# Fitting a minibinder to an SsuA/THI5-like protein

The surface covered by this binder mixes exposed prolines, a cluster of aromatic and methionine side chains, and loops bearing arginines. It belongs to an SsuA/THI5-like domain-containing protein from Hyphomicrobiales, and the binder is a helical miniprotein of 71 residues.

Target sequence: MSIIRNLINAAFCGLALTATAAKAETLTVALGTDPAFISVYVAEQRGLFEKAGLDVKLLRMAQGGDAMDAVVAGQATFGIAADQTVMIRLARADIKPLAVVSESGTHLELISRPDIGDPSQIKKLGVIKGTVSEYAAVMLLKKYQLDHSAVILVPAGAPDLPALLQRGDVDAFFGWPPFNEQGRQQGGKTLLTSGDVGYVYTMWLSAQGEWLKTHQEEAKKFLAVVAEVNRDITTDRNAAAIDFQKATRMRAADTVPLIERLSFQTRDFSEADLVSFAGIADFLYEQKRTPQRIDIENYVQKGFFKE

Starting binder: MDREEAREVARRYFRDIRRGRSFRDVDEFLRYYFDPRSARALRRVYDYYKDRYEDFTLEDFVRALLSMYEF

Backbone model:
């Protein structure tokens, strides 16, 4: 009788040792609803964050600028935005860029009048001031050694550029959807892309810096899920677009052509990236978008993401 | 219209609707806040989103004005 009681007590103690399950802290991710943000929506729609033990909440914004403002305000843990958009905010908030999650040299296009054969024929170049459009325009002038006195940069709002092109008020402009598509619909053509002038823009996952100090494992798990999804999107864009439609209501048929222009991969910051970012930092400082030149190597978390 | 003008219109819109303003449709909104040329350009941007998103609202469009110029 005493041996049986001892076995029962030992089994009961063993059950008590299995009662500790840590509840995941809620991770708020701020991002836009454009197809450029598809990876996180697909991951959440497929339950992949939950499967990895993460409690993720999406804070859906119009674009990456709003997303990064949510991180600045302490309303989000993570933000996803383009390189320039994050860099503008580094001077005024504790933000840690962790990885590149997509890139494109073809999403940003130079739309020209149809009779323009090469960049030397451009006299009036439309720009969206203080954006990747103006930066790509600066890179165009640099690459083709165009004379600033011969090429007038014409500042305009993004929605106005297609009509300015149609009327002949500008000969070309750098734009992204919908503005590049509207420029083509109104008689323009794609002359070249931002990649052709040395600008392959990158989308970053960034974390709130104070949170990151004690949550590096959660951030690594988040990136591992995004990396899995980025491989899946590359394999089957149609399936990804269907999940994106469930999450955002954007029609899958309209999403597929847009994500075909993007490279969805999760990777560390390369030496080529750092050269590009230094050029962007110079541009932002010259445009008075940052109070000082950003030394980007002090902010990017090189080696944080490992394949 | 530049980025700061777009942001100011969005801020005015949300203030105005909190004070009881309403708009029947996007055309009434555009006529109220923008000159005719800007309104035509922005109408094409609205149509782009409306044609691609299920249940796209005027409020969705006004929020897009906040970030139209940044990724």
């Amino acid at each position: 009788m005493s041996i049986i009681r001892n076995l029962i007590n030992a089994a009961f103690c063993g059950l008590a040792l299995t009662a500790t399950a840590a509840k995941a802290e809620t991770l708020t991710v701020a991002l836009g609803t454009d197809p450029a943000f598809i990876s996180v929506y697909v991951a959440e729609q497929r339950g992949l964050f939950e499967k990895a033990g993460l409690d993720v909440k999406l804070l859906r914004m119009a674009q990456g600028g709003d997303a990064m403002d949510a991180v600045v305000a302490g309303q989000a843990t993570f933000g996803i935005a383009a390189d320039q958009t994050v860099m503008i905010r580094l001077a005024r908030a504790d933000i840690k860029p962790l990885a590149v999650v997509s890139e494109s040299g073809t999403h940003l296009e130079l739309i020209s009048r149809p009779d323009i054969g090469d960049p030397s024929q451009i006299k009036k170049l439309g720009v969206i001031k203080g954006t990747v459009s103006e930066y790509a325009a600066v890179m165009l002038l640099k690459k083709y050694q165009l004379d600033h006195s011969a090429v007038i940069l014409v500042p305009a709002g993004a929605p106005d550029l297609p009509a300015l092109l149609q009327r002949g008020d500008v000969d070309a402009f750098f734009g992204w959807p919908p503005f590049n598509e509207q420029g083509r619909q109104q008689g323009g053509k794609t002359l070249l892309t931002s990649g052709d002038v040395g600008y392959v823009y990158t989308m970053w996952l960034s974390a709130q810096g104070e949170w990151l100090k004690t949550h590096q494992e959660e951030a690594k798990k988040f990136l591992a899920v995004v990396a899995e999804v980025n491989r899946d999107i590359t394999t089957d864009r149609n399936a990804a677009a269907i999940d994106f439609q469930k999450a955002t209501r954007m029609r899958a048929a309209d999403t597929v052509p847009l994500i075909e222009r993007l490279s969805f991969q999760t990777r560390d910051f390369s030496e080529a990236d750092l050269v590009s970012f230094a050029g962007i930092a110079d541009f932002l400082y010259e445009q008075k978008r940052t109070p000082q030149r950003i030394d980007i190597e002090n902010y990017v978390q090189k080696g944080f993401f490992k394949e | 219209m530049d980025r700061e003008e777009a942001r100011e219109v969005a801020r005015r819109y949300f203030r105005d609707i909190r004070r009881g303003r309403s708009f029947r449709d996007v055309d009434e909104f555009l006529r109220y806040y923008f000159d005719p040329r800007s309104a035509r350009a922005l109408r094409r941007v609205y149509d782009y989103y409306k044609d691609r998103y299920e249940d796209f609202t005027l409020e969705d469009f006004v929020r897009a004005l906040l970030s139209m110029y940044e990724f």

All structures and outcomes here are predictions, with no laboratory measurements behind them. Each trial makes replacements in the baseline, the best binder so far, and is judged against it.

## Helix 4, the N-terminus and the connecting loop

Does R63->M weaken or strengthen binding to the target? It strengthens predicted binding. In binder helix 4, arginine has no lasting partner, whereas methionine rests against target A62, as binder L66 now does too. A nonpolar side chain probably suits that alanine's methyl group better than a charged one. M63 enters the baseline.

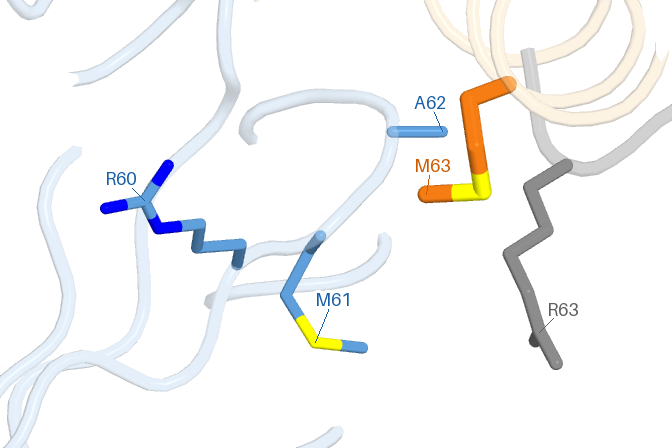
R63->M beside target R60, M61 and A62, with the old side chain gray, the new one orange and the target residues blue. Only one of the repeated predictions is pictured each time, with dashes for its possible hydrogen bonds; some don't hold up in repeat predictions, and the text doesn't count them.

Is the M1->N variant a weaker or stronger partner for the target? Weaker, the prediction suggests. The backbone of binder M1 hydrogen-bonds to target D160, while asparagine makes no persistent contact. Methionine may help hold the chain end where that bond can form, and it stays.

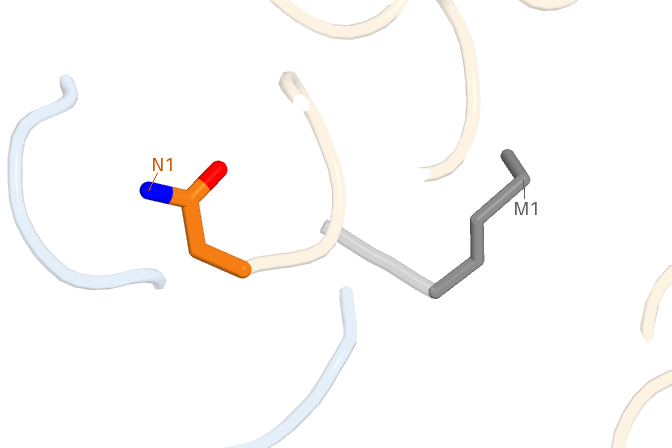
M1->N, with the old binder overlaid on the new pose and no target residue near enough to draw.

Would the F56->E variant bind less well than the baseline? Yes, it is expected to bind far less well. Binder F56, in the loop connecting helices 3 and 4, only grazes target R249, yet the variant cannot be placed reliably on the target. So slight a contact does not explain the loss; perhaps the ring supports the binder's own fold. F56 is retained.

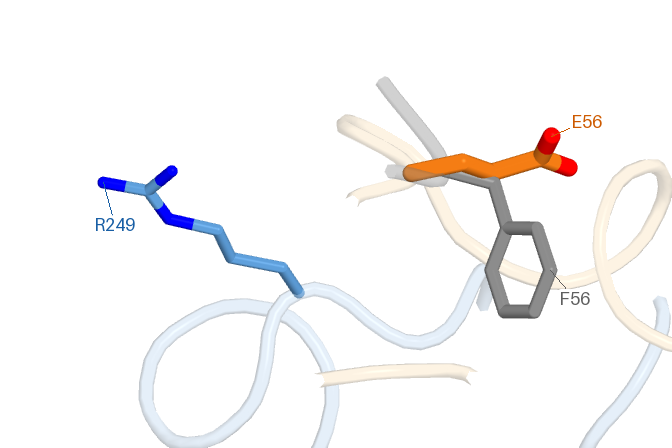
F56->E next to target R249.

## The two ends of the binder

How do A41->I, S67->A, E70->D and F71->I together affect binding? Favourably: computed binding improves. Binder position 41 still lies against target P159, and position 67 still brushes target A62 and Q63. In the binder's tail, the shorter D70 keeps its contact with target Q63 but gives up the salt bridge to R89. Binder I71 retains target Y201, M203 and a backbone bond to A82, while leaving H107 and W176.

Binder Y48 also gains a hydrogen bond to target E181, but the contacts do not clearly account for the improvement, and no single replacement can take the credit. All four are carried forward.

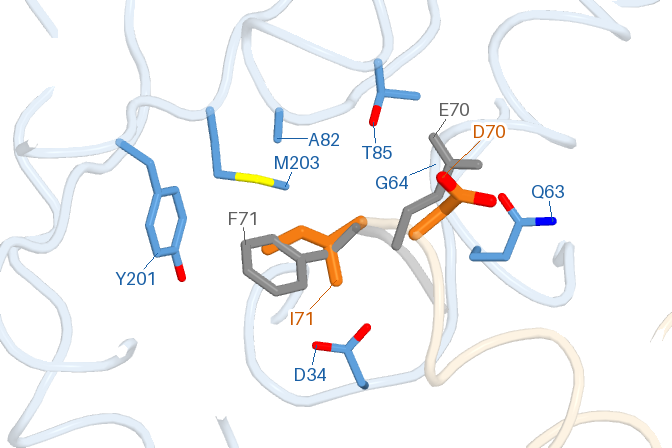
F71->I and E70->D among target Q63, A82, T85, Y201 and M203.

Does D2->T strengthen binding? No, predicted binding stays about the same. Either residue merely skims target G157, so charge at this spot near the N-terminus seems to matter little. The baseline keeps D2.

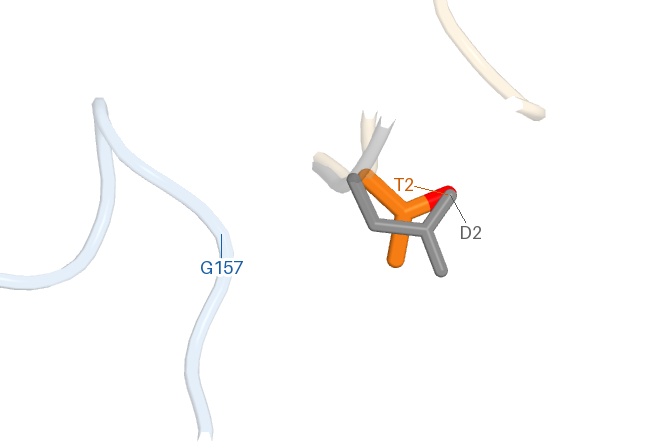
D2->T near target G157.

Does R3->E weaken or strengthen the interaction? It strengthens it, as modelled. In binder helix 1, R3 sits near target R289, one positive charge beside another. Glutamate removes that pairing and hydrogen-bonds to target Q63, while binder L66 and D70 gain hydrogen bonds to target Q63 and T85, respectively. Reduced repulsion and the new bonds plausibly both contribute. E3 is adopted.

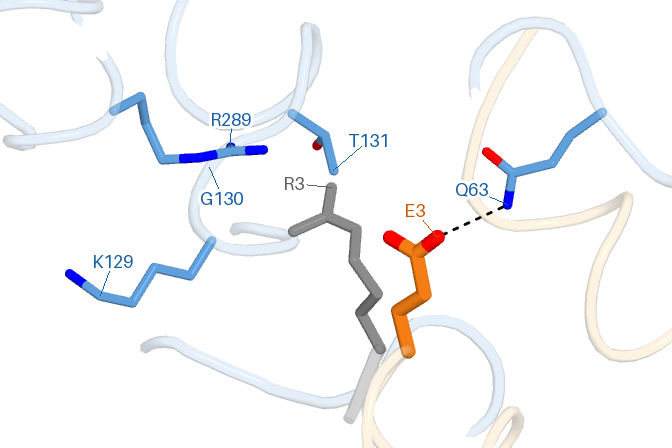
R3->E with target Q63, K129, T131 and R289.

Is the I71->Q variant a weaker or stronger partner? Apparently neither, going by the prediction. At the binder's C-terminus, glutamine still lies against target Y201 and M203. It trades packing on target D34 and F37 for hydrogen bonds to D34, Y201 and the backbone of G64. Those bonds may only repay the cost of taking an amide out of water. I71 remains.

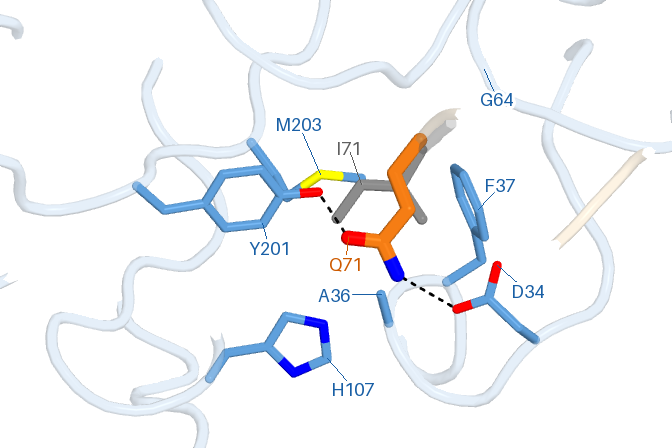
I71->Q among target D34, F37, G64, Y201 and M203.

## Around helix 4 and its flanking loops

Would the D60->I variant bind less well than the baseline? Yes, its predicted binding is weaker. Binder D60 reaches from helix 4 to form a salt bridge with target R249, whereas isoleucine finds no steady partner. Binder E54 takes over the bridge, but it and binder D55 each lose a backbone hydrogen bond to that arginine. The aspartate, which seems to organise this patch, is kept.

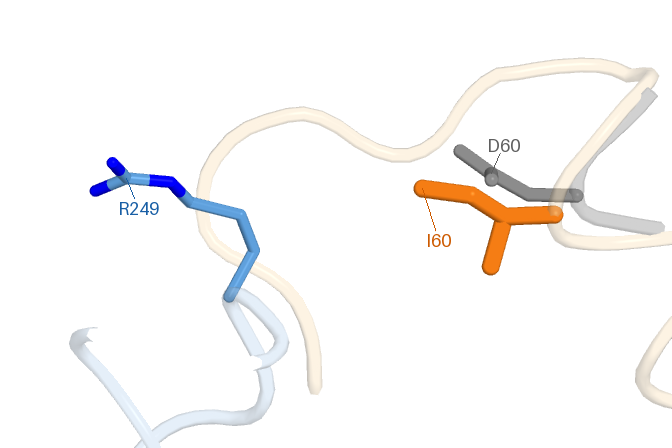
D60->I beside target R249.

What is the effect of A67->V on binding? Very unfavourable: computed binding suffers greatly. Alanine in helix 4 lightly touches target A62 and Q63. Valine packs against that A62, and binder I71 loses contact with target D34 and F37. A branched side chain, less comfortable in a helix, may shift the tail that follows. A67 stays.

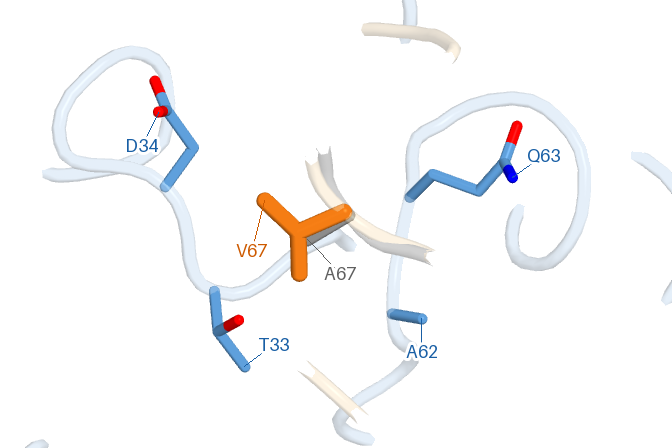
A67->V near target T33, D34, A62 and Q63.

Do E3->Y, M68->Y, D70->N and I71->F together strengthen binding? No, predicted binding becomes far weaker, and no dependable bound arrangement emerges. In the baseline, binder E3 and D70 hydrogen-bond to target Q63 and T85, binder M68 lies against target P159 and F179, and binder I71 meets the aromatic cluster. Losing two acids or crowding position 68 could be responsible, but the effects cannot be separated. None is kept.

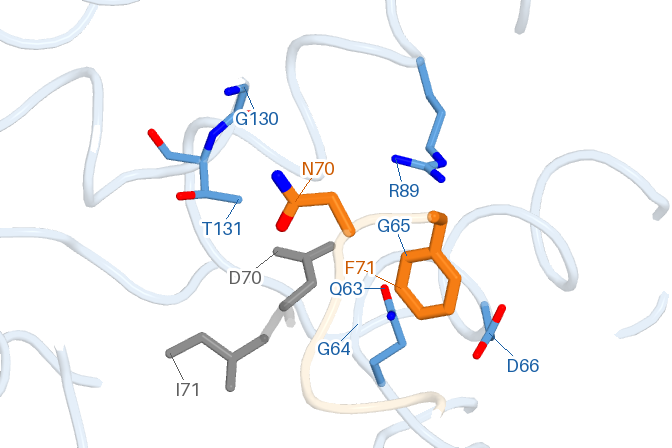
I71->F and D70->N, with the variant overlaid on the earlier design's pose, near target Q63, G65, D66 and R89.

Does D55->G weaken or strengthen binding? Neither; the prediction holds steady. This binder loop residue hydrogen-bonds to target R249 through its backbone, which glycine also does, so the side chain appears dispensable. The baseline keeps D55.

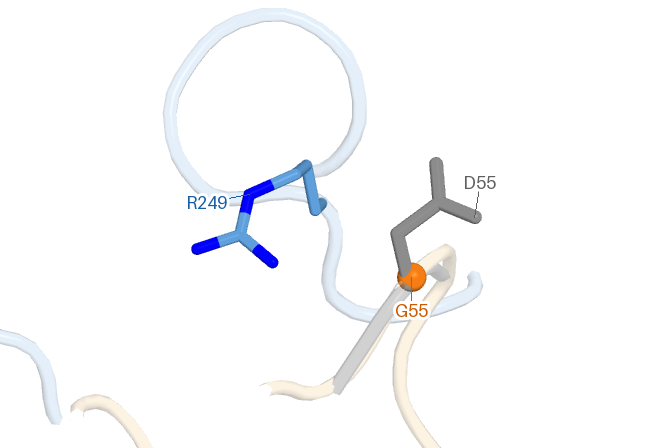
D55->G beside target R249.

Is the I71->F variant a weaker or stronger partner? Neither, it appears from the modelling. Restoring phenylalanine exchanges contacts with target F37 and Y201 for H107 and W176, while preserving M203 and the backbone bond to A82. The site seems to accept several shapes, which suggests that isoleucine was not the main source of the earlier group's improvement. I71 stays.

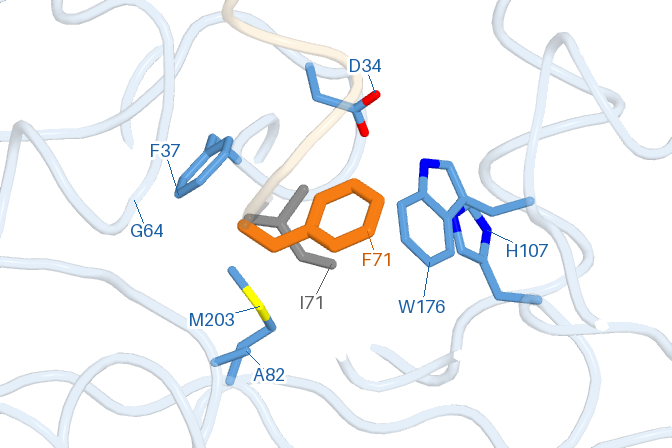
I71->F among target F37, A82, H107, W176 and M203.

## Across helices 3 and 4

Would a variant with R7->K, Y49->R, M63->F and D70->E bind less well than the baseline? Yes, far less well by prediction. Binder K7 preserves the salt bridge to target D66, and binder R49 still meets target P178. Binder F63 adds target M61, and binder E70 regains the bridge to target R89. Elsewhere, binder R52 switches its salt bridge from target E181 to D254, and binder L66 loses its bond to target Q63. These mixed changes do not readily explain so large a drop. The set is discarded.

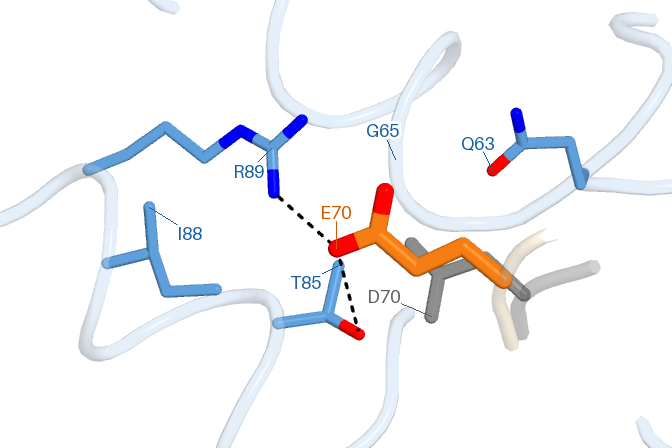
D70->E with target Q63, G65, T85 and R89.

How do V45->L, Y53->L, L66->E and I71->L affect binding? Very unfavourably: modelled binding falls sharply, and the variant's placement is uncertain. In the baseline, binder V45 scarcely reaches the target and I71 sits at the aromatic cluster. Binder Y53 lies along target R249 and M250, and binder L66 covers target A62. Removing the ring or putting a charge on that nonpolar patch could be costly, though neither is tested alone. The baseline stands.

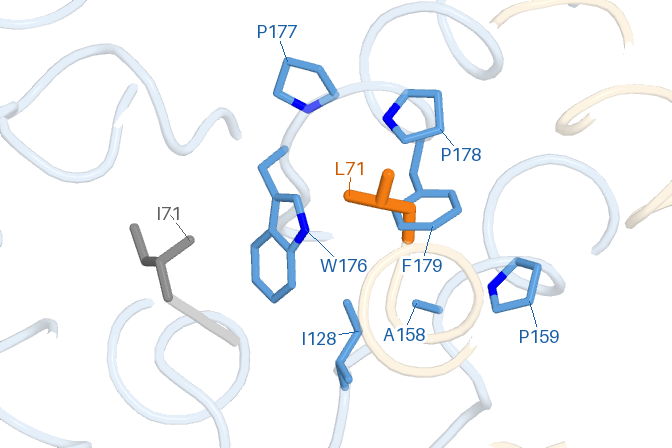
I71->L, with the variant overlaid on the earlier design's pose, near target P159, W176, P178 and F179.

Do M1->F, L42->Y, Y48->F and D51->E strengthen binding? No, it is predicted to weaken greatly. Binder positions 42, 48 and 51 keep their partners among target P159, P178, E181 and R251. Binder F1, however, loses methionine's packing on target P159 and its backbone bond to D160. That echoes M1->N, although the other replacements may share the blame. None is carried forward.

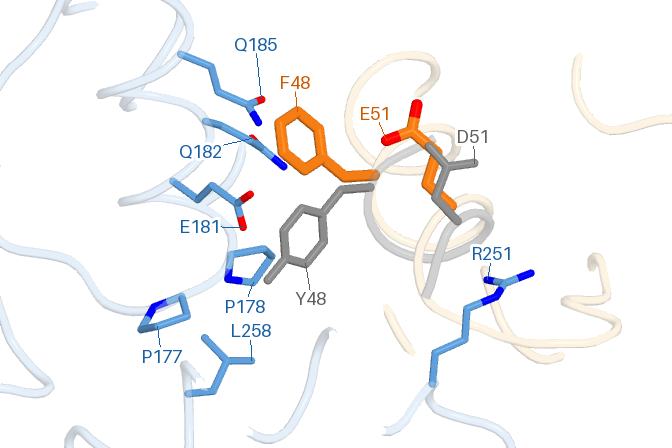
Y48->F and D51->E near target P178, E181, Q182 and R251.

Does A67->W weaken or strengthen binding? It weakens computed binding. Where alanine makes only glancing contact, tryptophan presses against target T33 and A62, and binder Y49 loses its contact with target P178. Extra bulk may displace the binder. Since the smaller valine fares worse still, branching near the backbone probably matters as well as size. A67 is retained.

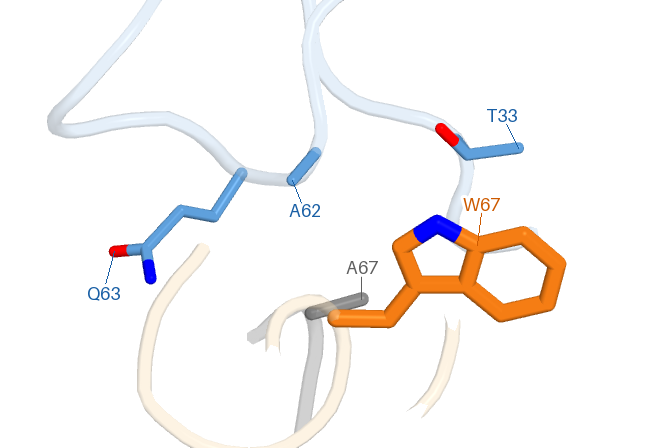
A67->W beside target T33, A62 and Q63.

Is a variant with I41->T, R52->N, E54->T and I71->M a weaker or stronger partner? Much weaker, according to the prediction. Binder T41 still touches target P159, and binder M71 still reaches target Y201 and M203. Binder N52 loses the salt bridge to target E181, and binder T54 the hydrogen bond to target Q245, although both keep their backbone pairing. Shorter, uncharged side chains may serve this polar patch poorly, but no replacement is isolated. The baseline is unchanged.

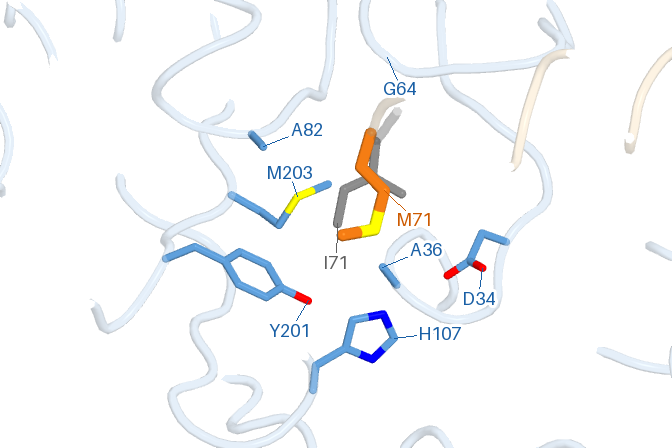
I71->M among target A82, H107, Y201 and M203.

## The whole interface

The best design carries R3->E, A41->I, R63->M, S67->A, E70->D and F71->I. It is predicted to bind far better than the starting binder, with a confidently modelled interface.

Final binder: MDEEEAREVARRYFRDIRRGRSFRDVDEFLRYYFDPRSARILRRVYDYYKDRYEDFTLEDFVMALLAMYDI

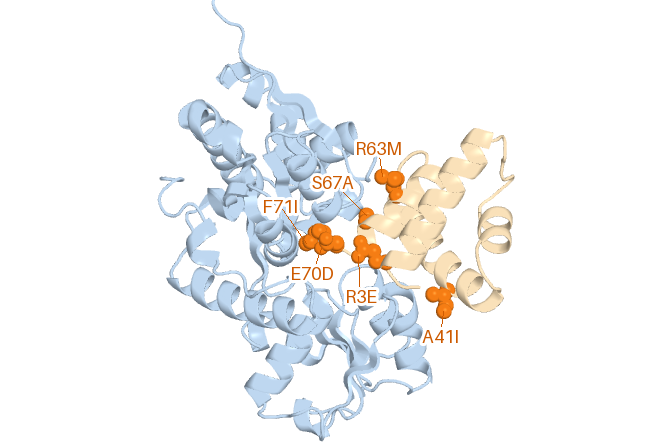
The final complex, with the target pale blue, the binder pale orange and side chains that differ from the start as orange spheres.

The predictions favour nonpolar side chains at binder positions 63 and 66, against target A62. They also favour acids at binder positions 3 and 60, near target R289 and R249, and methionine at the N-terminus. The best design covers target P159 and P178 with binder I41, L42, M68, Y48 and Y49, and holds the target's R249 to R251 loop through the backbone of binder residues 51 to 55, although most of these positions are tested only in groups.

Binder position 71 accepts isoleucine, phenylalanine or glutamine, each keeping the backbone bond to target A82. The predictions argue against valine or tryptophan in place of the small alanine at binder position 67, against arginine at position 3, and against exchanging F56 for an acid, however little of the target that ring touches.